Interviewer: A methionine with arginines on either side marks one helix of this site on YhjQ, a cellulose synthase operon protein from Gammaproteobacteria.

The target sequence is: MKTLAIRALRGGLGATSLLADLALALHQQGERVLLIDLSPDNMLRLHFNVEISLESGWARAQLDAKAWNEPALEVQPGLHLLPYGRVSDAEVAQLESALCADRECWAQRCNLISHAYDWVLFDLPQRLPGHRFGVCATQRADLLIDLAMPDAACHVLLQTRPHPLADLLLVNRFNPASQLQRDLLMIWRRRHGLPRQPQLVHEDEAVQEALAHKSPVGHYAPQSQAASDLRSLAIWCLSQRSEC

The starting minibinder, 65 residues long, is: GKEIKSEKDQDNYYRDLKALQLWFYNEHQKLSAAFRASKDPKERAELKRQIRELLKQYRIEEAKL

How do they meet?

Designer: The binder's first helix runs from that methionine, target Met186, past target Ile235 to target Gln29, while its second helix lies near target Ser239. All the structures and binding effects here come from computer prediction, and none from laboratory measurement.

Interviewer: Call the best binder so far the template, and apply each edit to it. What does Gln10Leu do?

Designer: Gln10, in the first helix, rests against target Leu185, Met186 and Arg189. Predicted affinity increases, and this variant becomes the template. Leucine keeps the same partners, so the gain probably comes from replacing a polar amide with hydrocarbon on a largely greasy patch.

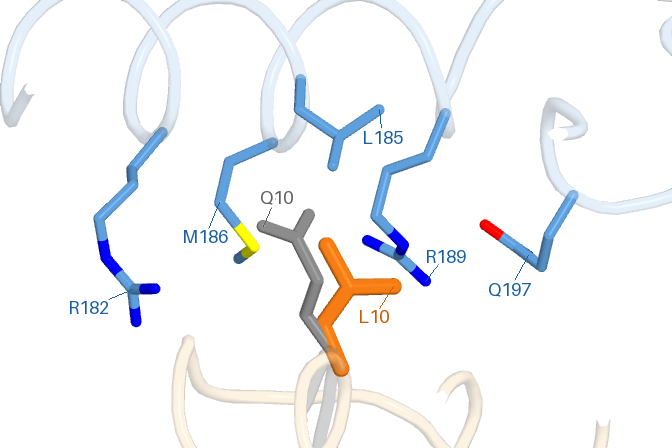
Gln10Leu, with the old side chain gray, the new one orange, and target residues including Leu185, Met186 and Arg189 blue. In every panel, a dashed line is a polar contact in that particular model; the text counts only contacts that most of the models share.

Interviewer: What about Tyr14Ile, one turn along?

Designer: Tyr14 contacts target Leu185, Pro198 and Leu200, and hydrogen-bonds to the Pro198 backbone. The edit is expected to hurt, so tyrosine stays. Isoleucine retains only Leu200, apparently lacking the reach to span the patch, and has no hydroxyl for that bond.

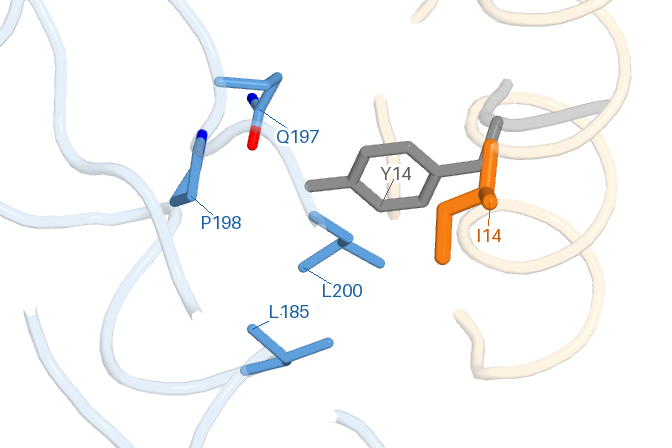
Tyr14Ile beside target Leu185, Pro198 and Leu200.

Interviewer: And Arg59Lys, in the second helix?

Designer: Arg59 hydrogen-bonds to the target backbone at Ser239 and Arg241 and forms a salt bridge with Glu243. Computed binding holds level, and a tie leaves the template unchanged. Lysine engages only Ser239, which suggests the salt bridge adds little.

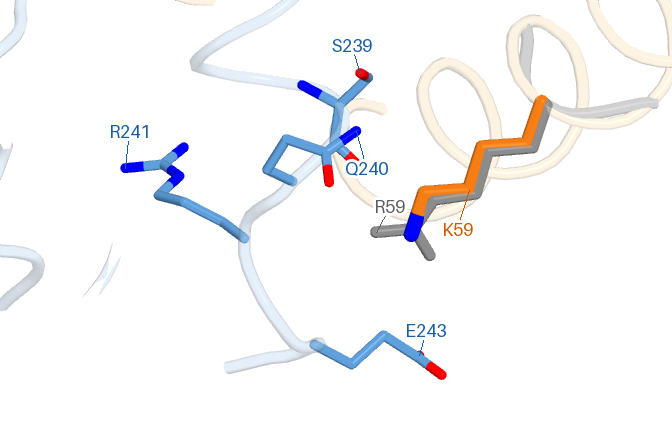
Arg59Lys near target Ser239, Arg241 and Glu243.

Interviewer: How does Tyr25Phe fare?

Designer: Tyr25, in the first helix, lies against target Gln29, Arg231 and Ile235 and hydrogen-bonds to target Gln28. Predicted affinity is about the same. Phenylalanine preserves the packing without the Gln28 bond, so the hydroxyl looks dispensable.

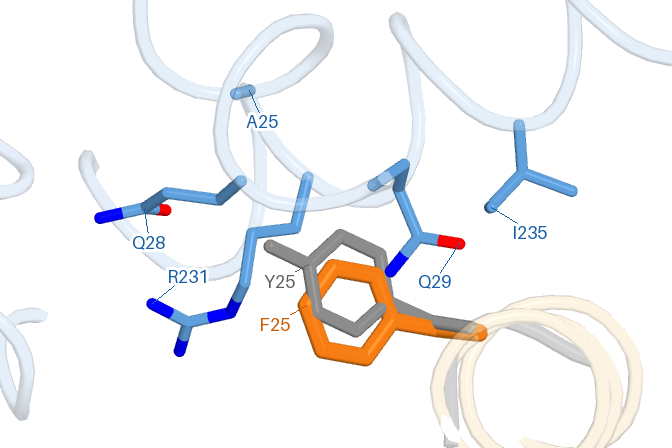
Tyr25Phe among target Gln28, Gln29, Arg231 and Ile235.

Interviewer: What happens with Glu7Leu?

Designer: Glu7, early in the first helix, bonds to target Gln179, pairs with Arg182 and touches Met186, but sits near the like-charged Asp183. The calculation has no preference. Leucine leans on target Arg182 and Met186; lost attraction and relieved repulsion may cancel.

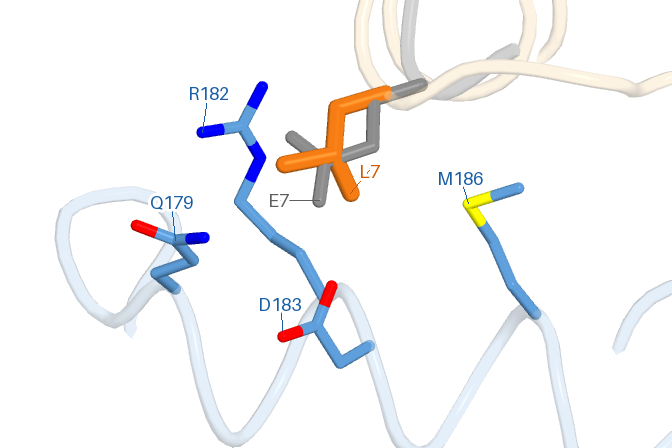
Glu7Leu with target Gln179, Arg182, Asp183 and Met186.

Interviewer: And Lys56Tyr?

Designer: Lys56, in the second helix, has no lasting contact with the target. Computed binding is essentially unchanged. Tyrosine finds no partner either, which probably explains the tie.

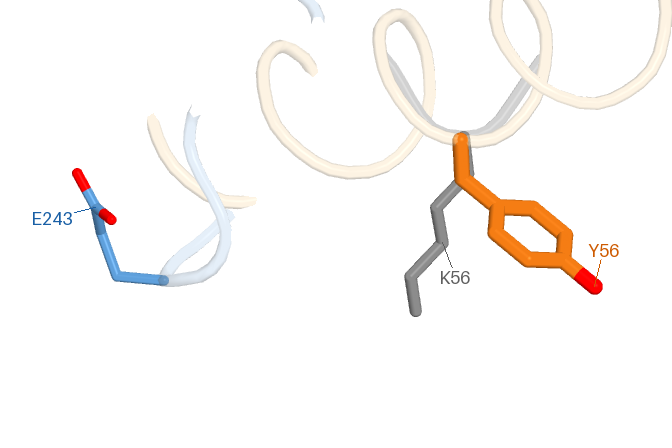
Lys56Tyr shown with target Glu243.

Interviewer: Back at position 7, what does Glu7Trp do?

Designer: The template still has glutamate there, engaging target Gln179, Arg182 and Met186. The edit is expected neither to help nor to hurt. Tryptophan meets target Phe174, Arg182 and Leu185, but binder Asp11 loses its salt bridge to Arg182. New packing may simply offset lost polar contacts.

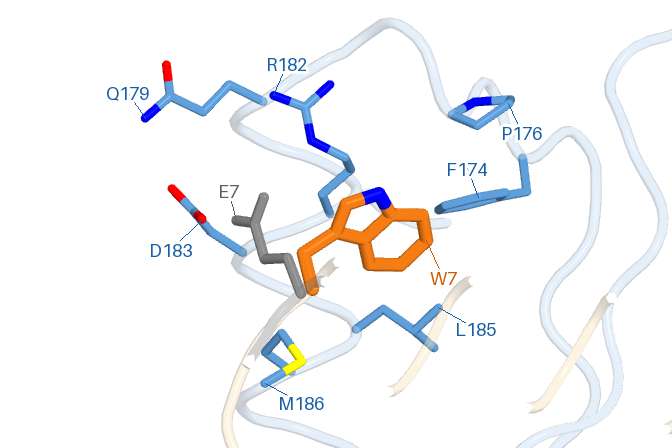
Glu7Trp near target Phe174, Arg182 and Leu185.

Interviewer: What about Leu10Tyr?

Designer: Leu10 sits on target Leu185, Met186 and Arg189. Predicted affinity decreases sharply, and leucine is kept. Tyrosine touches the same residues, but binder Tyr14 loses contact with target Leu185. The bulky, polar-tipped ring may crowd its neighbor on a patch that suits leucine better than either tyrosine or glutamine.

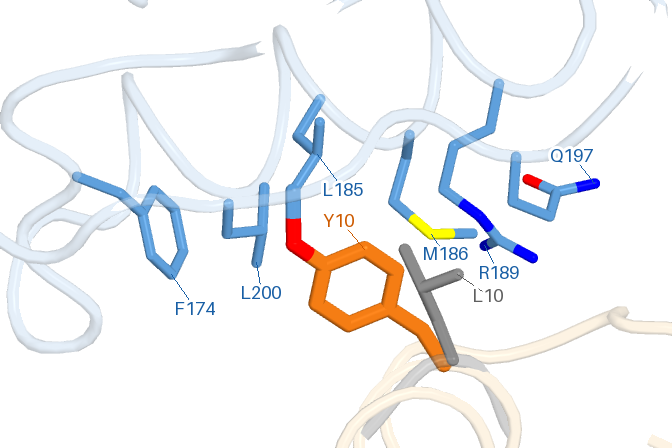
Leu10Tyr against target Leu185, Met186 and Arg189.

Interviewer: How does Trp23Phe turn out?

Designer: Trp23, in the first helix, makes no persistent target contact. Computed binding goes up, and Phe23 joins Leu10 in the template. Phenylalanine also stays off the target, while contacts shift elsewhere: binder Ile4, Leu22 and Tyr25 gain packing with target Met186, Ser228 and Ala25, respectively, and some hydrogen bonds disappear. The helix may settle differently, but the contacts give no direct explanation.

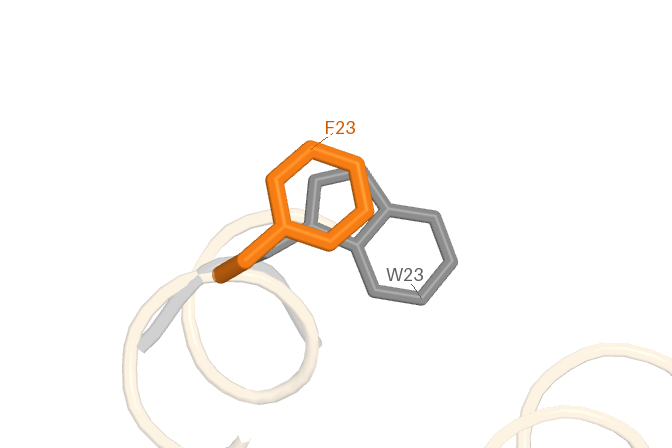
Trp23Phe, with no target residue close enough to be drawn.

Interviewer: What does Gln21Asp do?

Designer: Gln21, midway along the first helix, hydrogen-bonds to target Gln199 and touches Ser232 and Ile235. Predicted affinity hardly moves, so glutamine remains. Aspartate keeps that packing and forms a salt bridge with target Arg196, plausibly trading one polar partner for another.

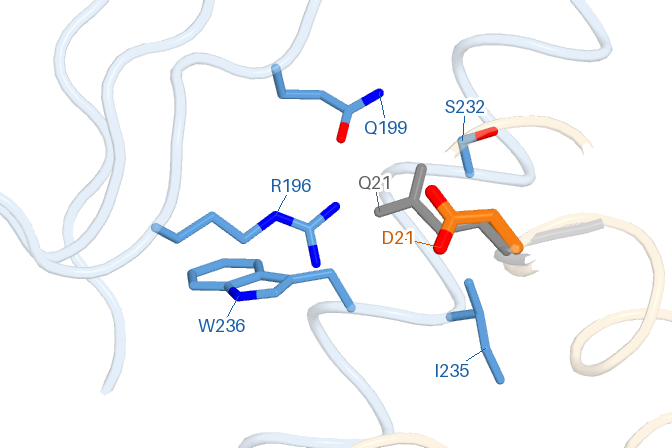
Gln21Asp among target Arg196, Gln199, Ser232 and Ile235.

Interviewer: And next door, Leu22Ile?

Designer: Leu22 rests on target Ser228. The calculation treats the variant and template about equally. Isoleucine only grazes target Ser228, Arg231 and Ser232, suggesting that close packing here matters little.

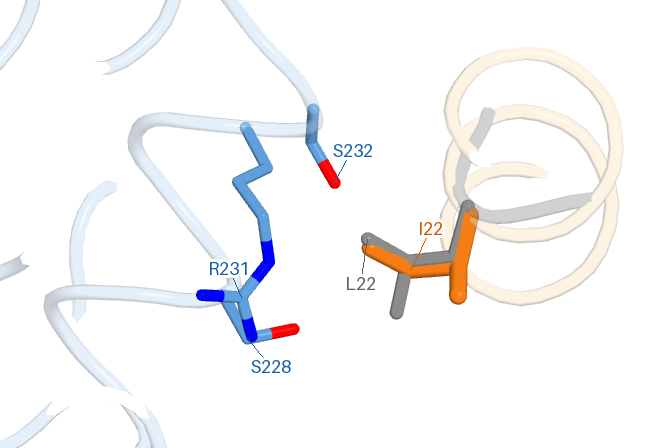
Leu22Ile beside target Ser228, Arg231 and Ser232.

Interviewer: What about Gln21Leu?

Designer: Gln21 has its bond to target Gln199 and its packing with Ser232 and Ile235. This edit is strongly disfavored by the calculation and is dropped. Leucine keeps the packing but cannot make the bond, and binder Phe24 loses contact with target Ile235. Since aspartate is tolerated, the position seems to need a polar group able to engage target Gln199 or Arg196.

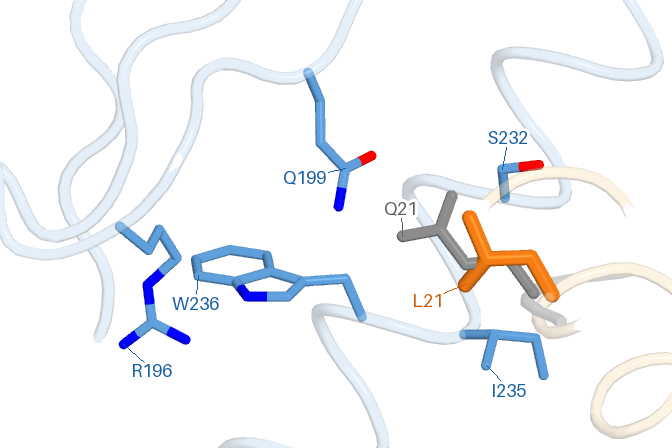
Gln21Leu with target Arg196, Gln199, Ser232 and Ile235.

Interviewer: How does Tyr25Ser fare?

Designer: In this template, Tyr25 contacts target Ala25, Gln29, Arg231, Ala234 and Ile235, with hydrogen bonds to Gln29 and the Ala25 backbone. Computed binding stays about where it is. Serine gives up the ring's packing but still bonds to target Gln29, against which binder His28 now packs. The ring seems less important than its contacts imply.

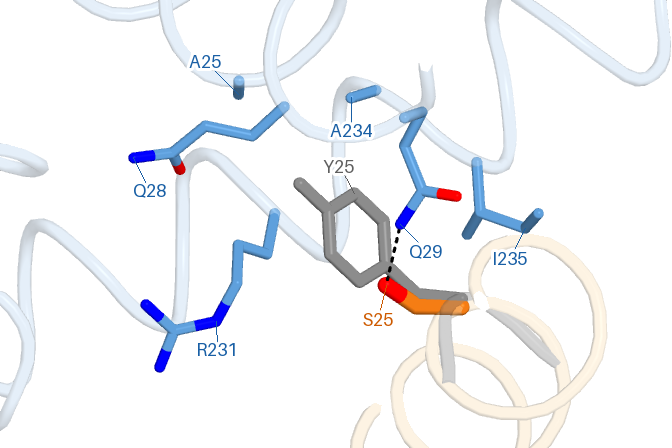
Tyr25Ser near target Ala25, Gln29, Arg231 and Ile235.

Interviewer: And Ile4Val, in the binder's opening loop?

Designer: Ile4 touches target Met186 and Arg189, and its backbone bonds to that arginine. No real change in binding is expected. The shorter valine keeps only the Arg189 packing, so reaching the methionine from here appears optional.

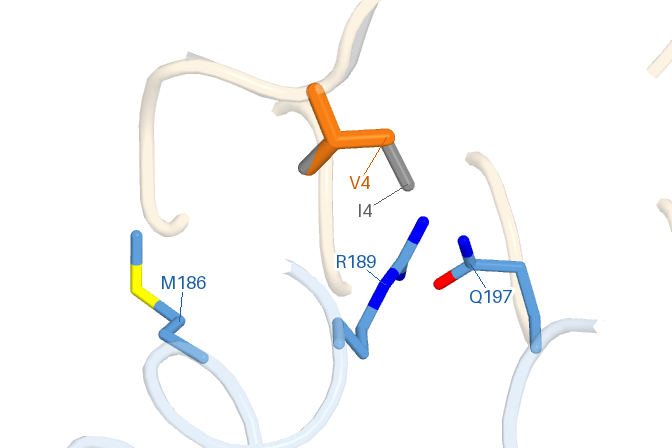
Ile4Val beside target Met186 and Arg189.

Interviewer: What happens with Tyr25Trp?

Designer: Tyr25 spans the target from Ala25 and Gln29 to Arg231, Ala234 and Ile235. Predicted affinity is comparable. Tryptophan picks up target Gln28 while leaving Ala234 and Ile235, so the larger ring seems merely to redistribute the contact.

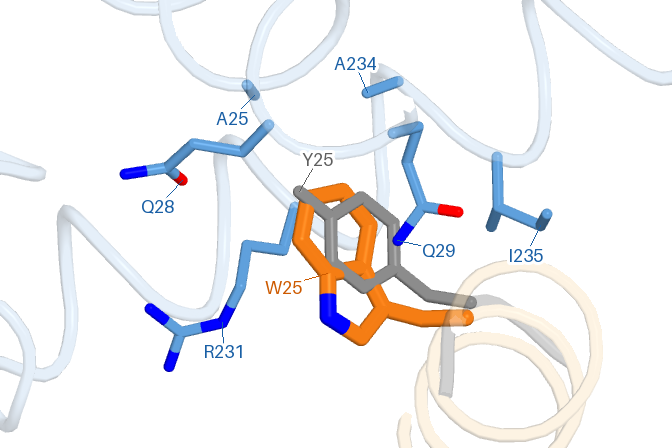
Tyr25Trp among target Ala25, Gln28, Gln29 and Arg231.

Interviewer: What does Leu22Gly do?

Designer: Leu22 again starts against target Ser228. The edit is neither favored nor disfavored by the calculation. Glycine has no stable target contact, which, with the isoleucine result, suggests a peripheral position.

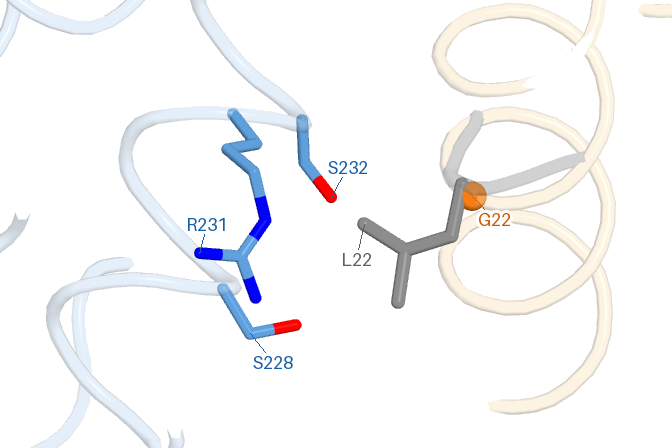
Leu22Gly near target Ser228, Arg231 and Ser232.

Interviewer: And Ile4Met?

Designer: Ile4 lies on target Met186 and Arg189. Computed binding shows little difference. Methionine just brushes target Arg190, while binder Leu10 gains contact with target Arg182. As with valine, this loop side chain appears to contribute little.

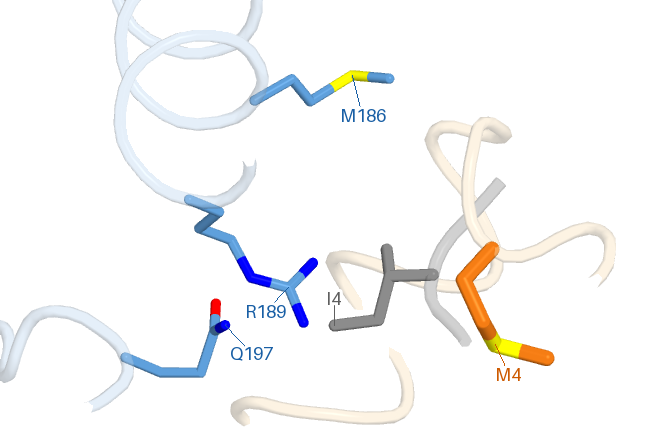
Ile4Met with target Met186, Arg189 and Gln197.

Interviewer: How does Tyr25Phe behave now that the template carries Phe23?

Designer: Here Tyr25 bonds to target Gln29 and the Ala25 backbone, alongside its broad packing. Predicted affinity again stays level. Phenylalanine only rests against target Gln29 and Arg231, so those bonds look unnecessary in this setting too.

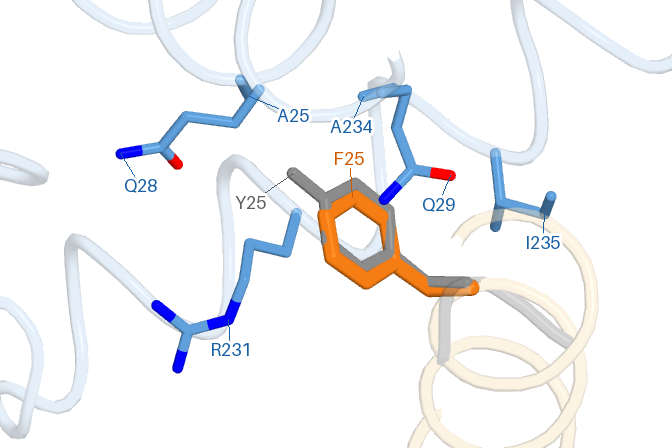
Tyr25Phe beside target Ala25, Gln29 and Arg231.

Interviewer: Which design comes out best overall?

Designer: The one carrying Gln10Leu + Trp23Phe. The calculation favors it over the start by a large margin and models its interface with confidence.

Its sequence is: GKEIKSEKDLDNYYRDLKALQLFFYNEHQKLSAAFRASKDPKERAELKRQIRELLKQYRIEEAKL

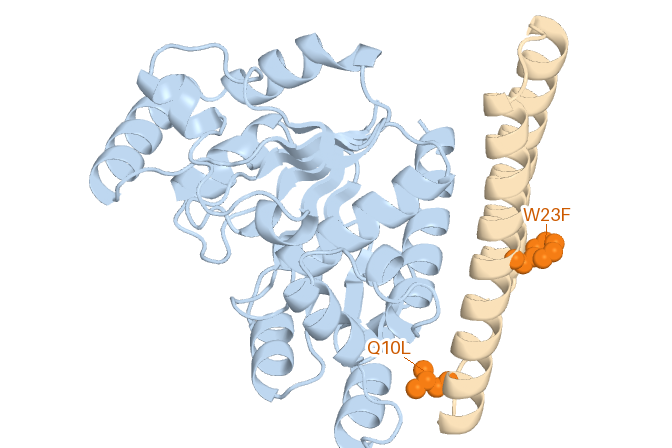
The whole complex, with the target pale blue, the binder pale orange and the Gln10Leu + Trp23Phe side chains as orange spheres.

Interviewer: So what does this target want from a binder?

Designer: The predictions favor a first helix with leucine at position 10, against target Leu185 and Met186, and tyrosine at 14, reaching the backbone of target Pro198. They also favor a polar residue at 21, glutamine or aspartate, to engage target Gln199 or Arg196. Away from the contact surface, phenylalanine is preferred to tryptophan at 23, for reasons that remain unclear.

Binder positions 4, 7, 22, 25, 56 and 59 accept the replacements tried without a computed gain. Binder Asp11, Lys18 and Glu62 form modelled salt bridges with target Arg182, Asp229 and Arg196, respectively, but no variant isolates their value. The predictions argue against a bulky tyrosine at 10, a short isoleucine at 14 and a nonpolar leucine at 21.